# A nanobody against the helix and strands of a DUF2922 protein

The starting design is a 123-residue nanobody modelled against a DUF2922 domain-containing protein from Eubacteriales. Its CDR1 lies along a target helix, while CDR3 reaches into a hydrophobic groove between that helix and the neighbouring strands. All structures and effects on binding described here come from structure prediction, not from experiment.

Target sequence: MPTATQKVVRLVFTVAGGGTFSMTLPSPRADLTQAEVEQVMDLLIEKNIFELPDGDLVAKRDAKIIETVTEDIFDPPVA

Starting nanobody: EVQVVESGGGLVQPGGSLRLSCAASGFSLLLARSEVAWYRQAPGNQHERVAIIDSDGSTEYPDSVKGRFTISRDNAKNTGYLQMNSLKSEDTAVYYCARILGLLTPSLRLDYWGQGTQVTVSS

In silico complex, binder last:
Amino acid sequence: MPTATQKVVRLVFTVAGGGTFSMTLPSPRADLTQAEVEQVMDLLIEKNIFELPDGDLVAKRDAKIIETVTEDIFDPPVA
Amino acid sequence: EVQVVESGGGLVQPGGSLRLSCAASGFSLLLARSEVAWYRQAPGNQHERVAIIDSDGSTEYPDSVKGRFTISRDNAKNTGYLQMNSLKSEDTAVYYCARILGLLTPSLRLDYWGQGTQVTVSS
Repeated sequence: MPTATQKVVRLVFTVAGGGTFSMTLPSPRADLTQAEVEQVMDLLIEKNIFELPDGDLVAKRDAKIIETVTEDIFDPPVA
Repeated sequence: EVQVVESGGGLVQPGGSLRLSCAASGFSLLLARSEVAWYRQAPGNQHERVAIIDSDGSTEYPDSVKGRFTISRDNAKNTGYLQMNSLKSEDTAVYYCARILGLLTPSLRLDYWGQGTQVTVSS
């Protein structure tokens, strides 16, 4: 396979201390909607499962699907 | 907040039937993609999964209940059901509903459990 494609979803939150926190999740489902992503982010804020140095998650800031396409030009020699 | 509440338990004679309900609320889009599972636990035992239905309606049952128990779901009401037929004394247990939420990816999941409902099969 000369080409590989990988997707991740990156979520960005603001935190109580004024900065941001981001997390990246592998293999997102193909049929995600904005509303579903926002509900996940709201759930993560509500659950408060992270112990961040700058405080709790406060608000949603950004969410992106990031797709990386890797084209295989050549591989290392097999011994 | 996701809340899960079971109902429909009770006392029934061997050979009888019960229908359990699993009502859930909160984050409705996430609940629509959740799996619904029923577990049971008798005193002194580990809990045992007796049915699971995924978001597309596929089901699985262990041999101990296959053919007697049927799981279903109604996404419009955020409710799952377990129809239990041909009940036996060994089905006596507290039955728990679990909602298993996939969070954007298959690897990120959160489980929500109800309080349990008692099912007693006794002559």

Numbering runs sequentially along each chain and follows no antibody scheme. In CDR1, F27, L29 and L30 cover the helix around target Q39, and binder R33 forms salt bridges with target D31 and E36. In CDR3, L104 sits in the groove, with L103, L108 and L110 alongside. Replacements are always in the binder, and each design is compared with its parent, the best design so far.

## The strand side of the groove

The first design carries L108W, at a CDR3 leucine that touches only target L25. The replacement is predicted to be advantageous, and this design becomes the parent. Tryptophan keeps L25 and also reaches target M23 and L44, so its broad ring probably helps by spanning strand and helix.

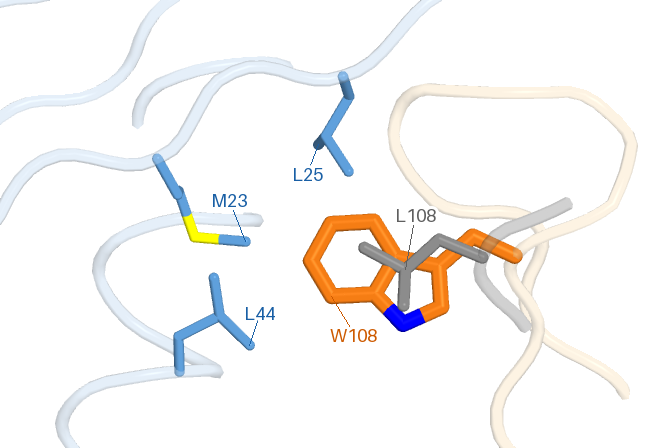
L108W beside target M23, L25 and L44, with the old side chain gray, the new one orange and target residues blue. The close-ups each come from a single predicted structure, whose polar contacts are dashed; a bond that most other predictions lack is treated as absent in the text.

## The helix face and the adjoining loop

The next design combines L29V, E35D and L103M. Binder L29 lies against target A35, E36 and Q39, binder E35 has no steady partner, and L103 touches target V40 and makes a backbone hydrogen bond to target R29. The result is a large predicted loss, and the parent stays. The nanobody cannot be placed with confidence, so no contacts reveal which replacement is responsible.

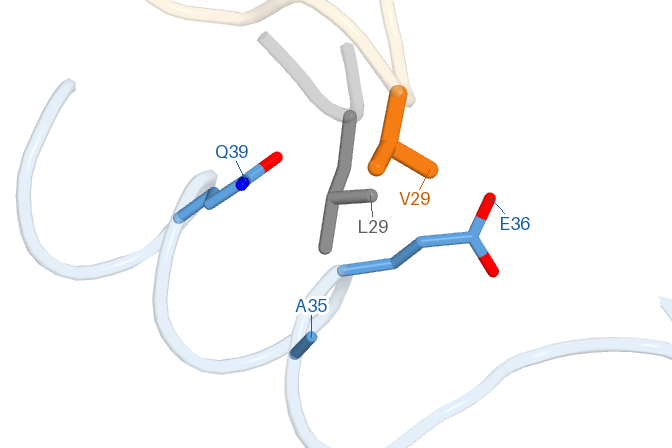
L29V with target A35, E36 and Q39.

In CDR3, L101D, P106V and L110V come together. L101 grazes target L43, P106 grazes target S27 and R29, and L110 rests against L43. This design ranks far lower, has no reliable pose and is dropped. A carboxylate and a shorter side chain beside hydrophobic L43 could both be costly, as could losing the proline's hold on the loop.

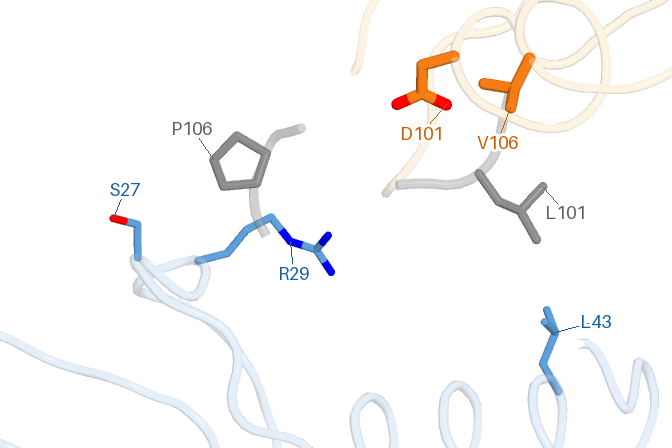
P106V and L101D laid onto the parent's pose, with target S27, R29 and L43.

F27Q, L29I and Y112W all face the helix. F27 spans target Q39, D42, L43 and E46, L29 covers the helix around target E36, and Y112 skims target L43 and K47. Together they are predicted to be strongly damaging and are not kept. No convincing complex emerges. Losing the phenyl ring's broad contact is a plausible cause, though it is not tested alone.

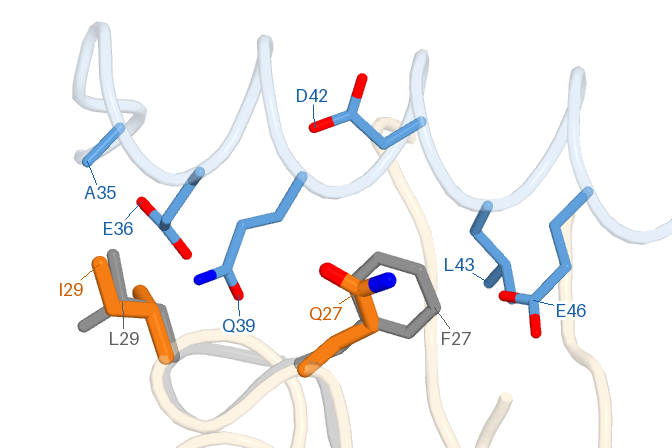
L29I and F27Q with target A35, E36, Q39, D42, L43 and E46.

L29V returns at the same helix contact, now with D56G, at a CDR2 position with no steady target partner, and Y112L, at the tyrosine skimming target L43 and K47. The combination is predicted to strengthen binding and becomes the parent. V29 gives up target A35 but keeps E36 and Q39, including the backbone hydrogen bond to Q39, and binder V2 gains a backbone hydrogen bond to target E46. The nanobody may settle better along the helix, but no single replacement can take the credit.

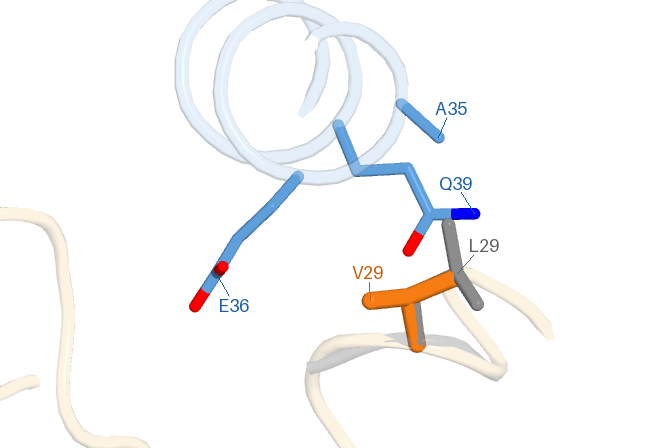
L29V beside target A35, E36 and Q39.

Next come L30S, W108F and L112Y. L30 touches target Q39 and V40, W108 covers target M23, L25, V40 and L44, and L112 just reaches target K47. The design ranks far below the parent and is set aside. F108 retains most of the tryptophan's partners and Y112 leans on K47, but S30 has no steady contact, and binder F27 loses target Q39, D42 and L43. This suggests that the leucine at 30 helps hold CDR1 against the helix.

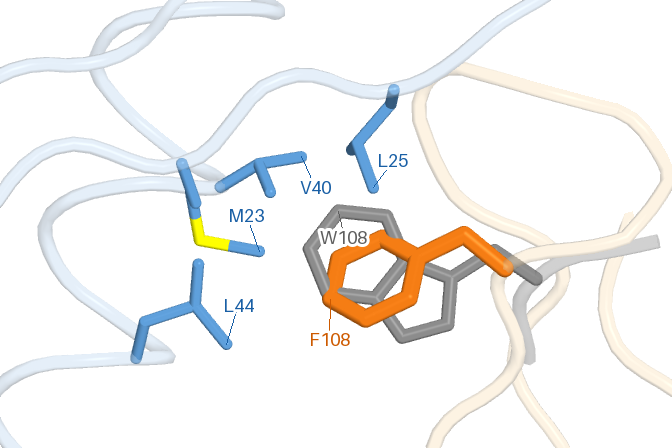
W108F with target M23, L25, V40 and L44.

## The groove and its rim

Another design joins L104D, T105Y and L110S. L104 nestles among target V9, L11, L25, L32, V37 and V40, T105 brushes the target from L25 to R29, and L110 lies on target L43. The set is predicted to be severely deleterious, yields no dependable pose and is discarded. Burying a charge in so hydrophobic a pocket is the likeliest problem, although the other replacements may contribute.

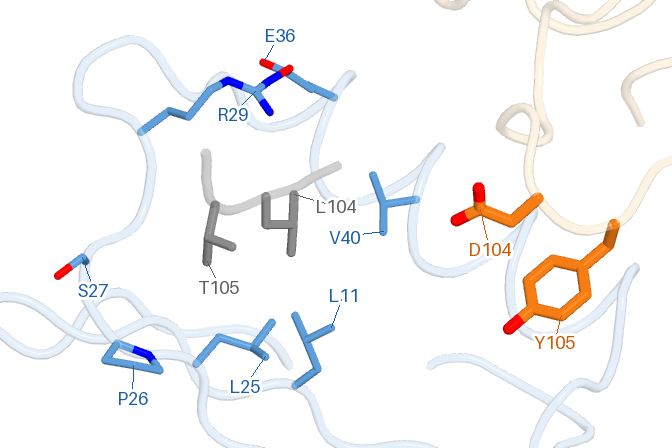
L104D and T105Y laid onto the parent's pose, with target L11, L25, P26, S27, R29, E36 and V40.

G102P replaces a glycine that makes only glancing contact with target R29. It is predicted to be neutral, so the parent stands. Proline touches R29 just as lightly, and the loop apparently does not need glycine's flexibility here.

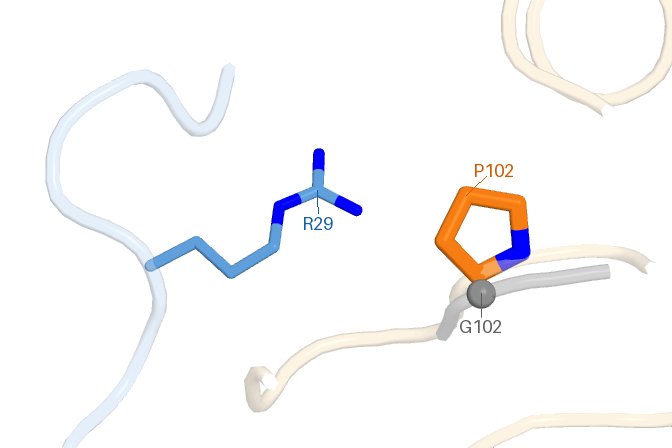
G102P beside target R29.

G102K changes that same glycine, paired with W108M at the tryptophan bridging target L25 and L44. The pair ranks about level with the parent and is not adopted. K102 lies against target R29 despite their like charges, and binder R33 gains a hydrogen bond to the backbone of target D31, while M108 keeps only L25. A gain and a loss may be cancelling.

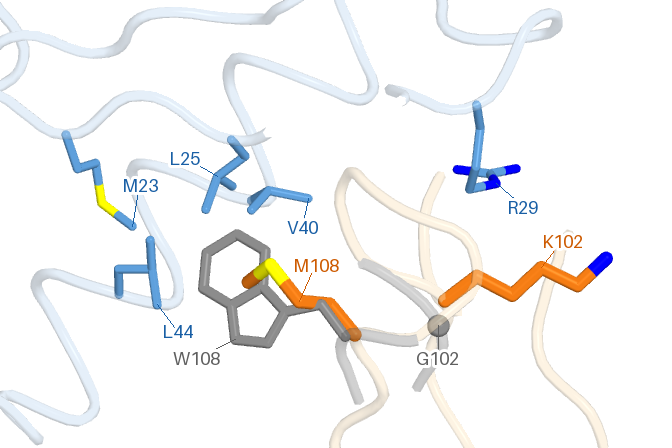
W108M and G102K with target M23, L25, R29, V40 and L44.

L103I alone alters the leucine that touches target V40 and hydrogen-bonds through its backbone to target R29. It is predicted to weaken binding greatly, and leucine stays. There is no trustworthy pose to inspect. Since the two residues are similarly hydrophobic, shape is the likely issue: isoleucine branches next to the backbone and may distort the loop.

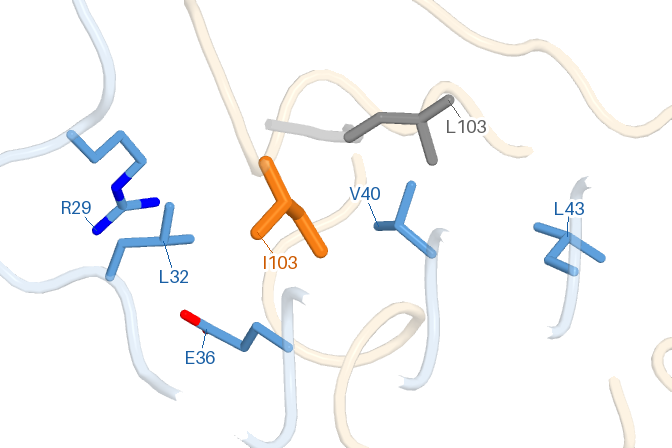
L103I with target R29, L32, E36, V40 and L43.

G102K now appears by itself, at the glycine next to target R29. This design ranks higher and becomes the parent. The lysine only brushes target R29 and E36, while binder R33 again gains its hydrogen bond to the backbone of target D31. These contacts explain little, though attraction to E36 may help. The comparison also implies that W108M offset the lysine's benefit earlier.

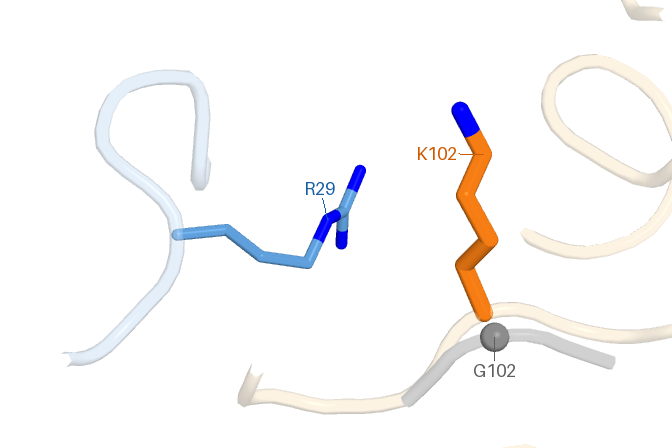
G102K beside target R29.

## The hydrophobic side of the helix and the pocket beside it

F27Q and L30H change CDR1, where F27 lies across target Q39, D42, L43 and E46, and L30 touches target Q39 and V40. A large predicted loss follows, with no well-defined pose, and the parent is retained. Every design that makes either position polar fares badly, which suggests that this face needs hydrophobic cover, although neither position is changed alone.

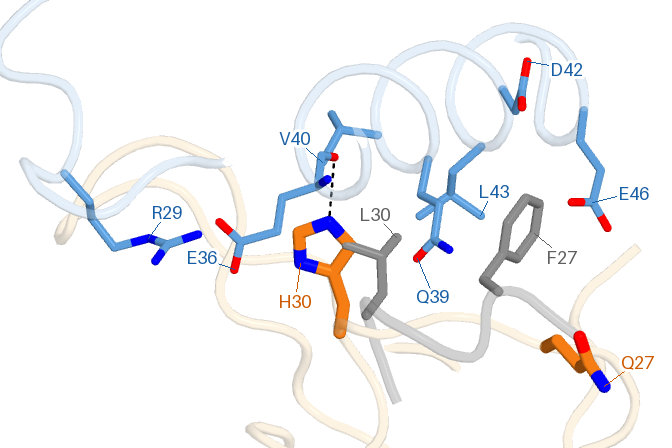
L30H and F27Q with target R29, E36, Q39, V40, D42, L43 and E46.

L103M and L110F replace the leucines resting on target V40 and L43, respectively. The pair is predicted to be beneficial and is carried forward. M103 keeps the old contacts and adds L43, while F110 extends from L43 to target K47 and I49. Both probably cover more hydrophobic surface, and methionine avoids isoleucine's branch near the backbone. With L29V and L103M now both in the parent, E35D becomes the main suspect in the earlier design that combined all three.

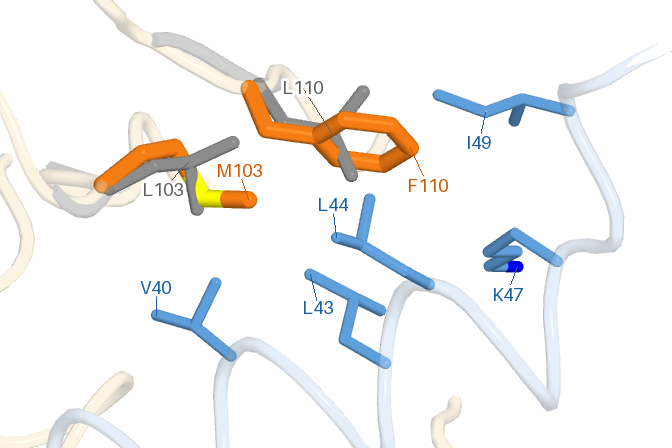
L103M and L110F with target V40, L43, L44, K47 and I49.

L104Q changes only the leucine enclosed by target V9, L11, L25, L32, V37 and V40. It is predicted to be highly damaging and is not kept. The nanobody has no secure placement, probably because this pocket offers a buried amide no side chains to hydrogen-bond with.

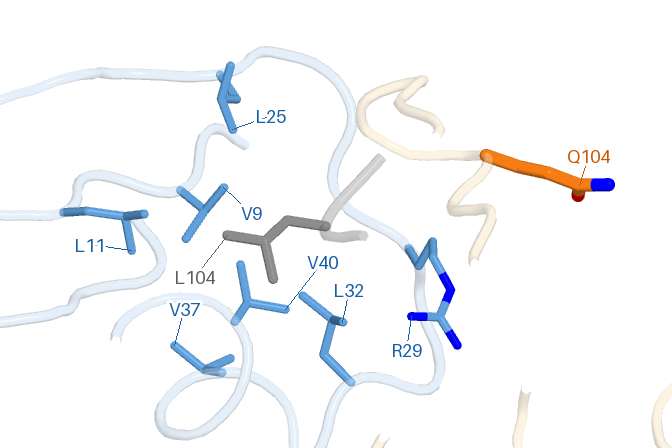
L104Q laid onto the parent's pose, with target V9, L11, L25, R29, L32, V37 and V40.

L101I alters a residue at the fringe of target L43. It is predicted to be tolerated without a clear gain, so the parent remains. Isoleucine makes the same marginal contact, and binder M103 picks up target L44. Branching seems to matter less at this peripheral position than at 103.

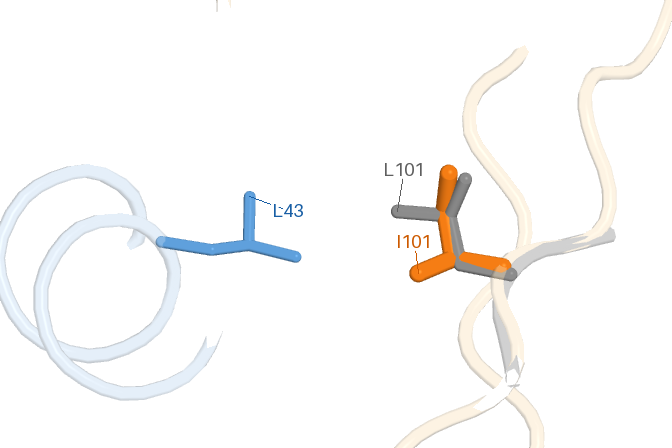
L101I beside target L43.

L101F and L104V pair that fringe position with the leucine in the pocket. The design ranks far lower and is dropped. F101 now rests on target L43, and V104 keeps the backbone hydrogen bond with target R29 but no longer reaches target L11 or V37. An underfilled pocket is the likely cause, though a cost from F101 cannot be excluded.

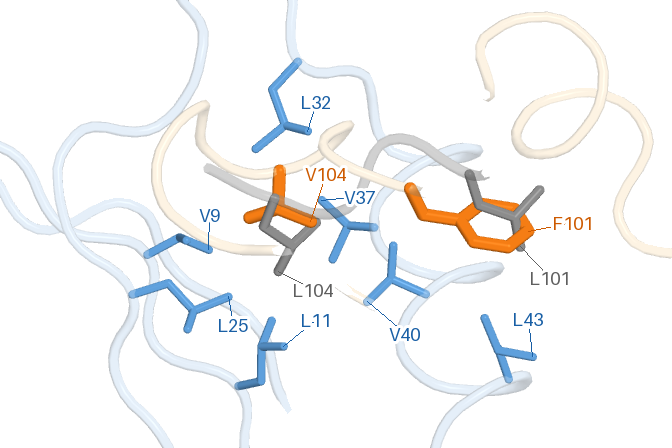
L104V and L101F with target V9, L11, L25, L32, V37, V40 and L43.

M103L and W108M change the methionine on target V40 and L43 and the tryptophan on target L25 and L44. They are predicted to weaken binding, and the parent is kept. L103 loses L43 and M108 loses L44, so reduced coverage of the helix plausibly explains the result.

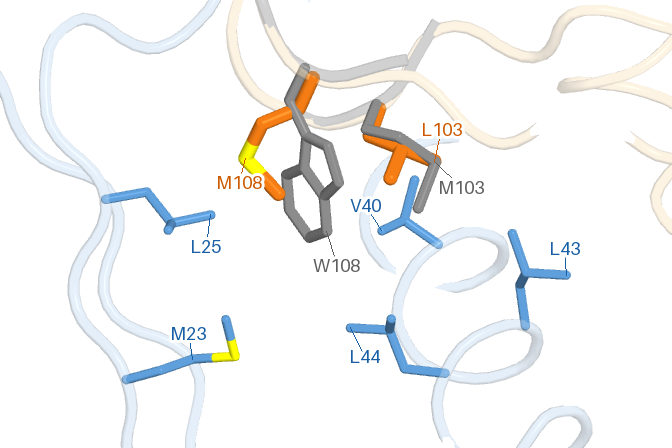
M103L and W108M with target M23, L25, V40, L43 and L44.

## The whole interface

The best design carries L29V, D56G, G102K, L103M, L108W, L110F and Y112L. It ranks far above the start, and its interface is predicted with confidence.

Final nanobody: EVQVVESGGGLVQPGGSLRLSCAASGFSVLLARSEVAWYRQAPGNQHERVAIIDSGGSTEYPDSVKGRFTISRDNAKNTGYLQMNSLKSEDTAVYYCARILKMLTPSWRFDLWGQGTQVTVSS

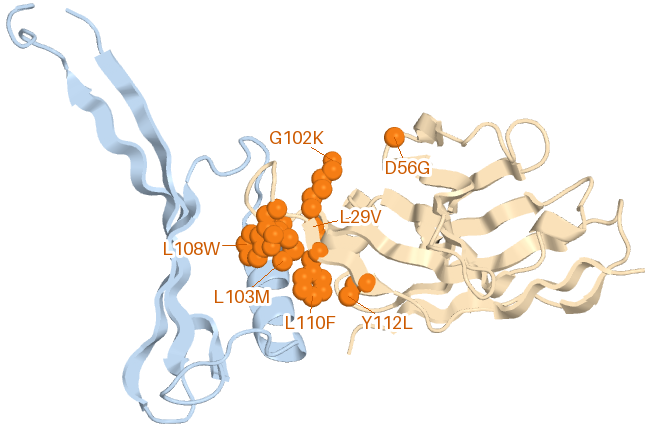
The final complex, with the target pale blue, the binder pale orange and side chains that differ from the start as orange spheres.

The predictions favor a binder anchored by leucine at 104, filling the pocket between strands and helix while its backbone pairs with target R29. Around it they favor large hydrophobic side chains: methionine at 103 on target V40 and L43, tryptophan at 108 bridging target L25 and L44, and phenylalanine at 110 reaching target L43, K47 and I49. In CDR1, the favored designs keep hydrophobic F27 and L30 on the helix, backbone hydrogen bonds to target Q39, and R33 paired with target D31 and E36. The rim is more permissive, accepting isoleucine at 101 and proline at 102, though lysine is preferred at 102.

The predictions argue against a polar, charged or shorter residue at 104, isoleucine at 103 and methionine at 108. On the less direct evidence of combined replacements, they also disfavor polar residues at 27 and 30, small ones at 110, and aspartate at binder position 35.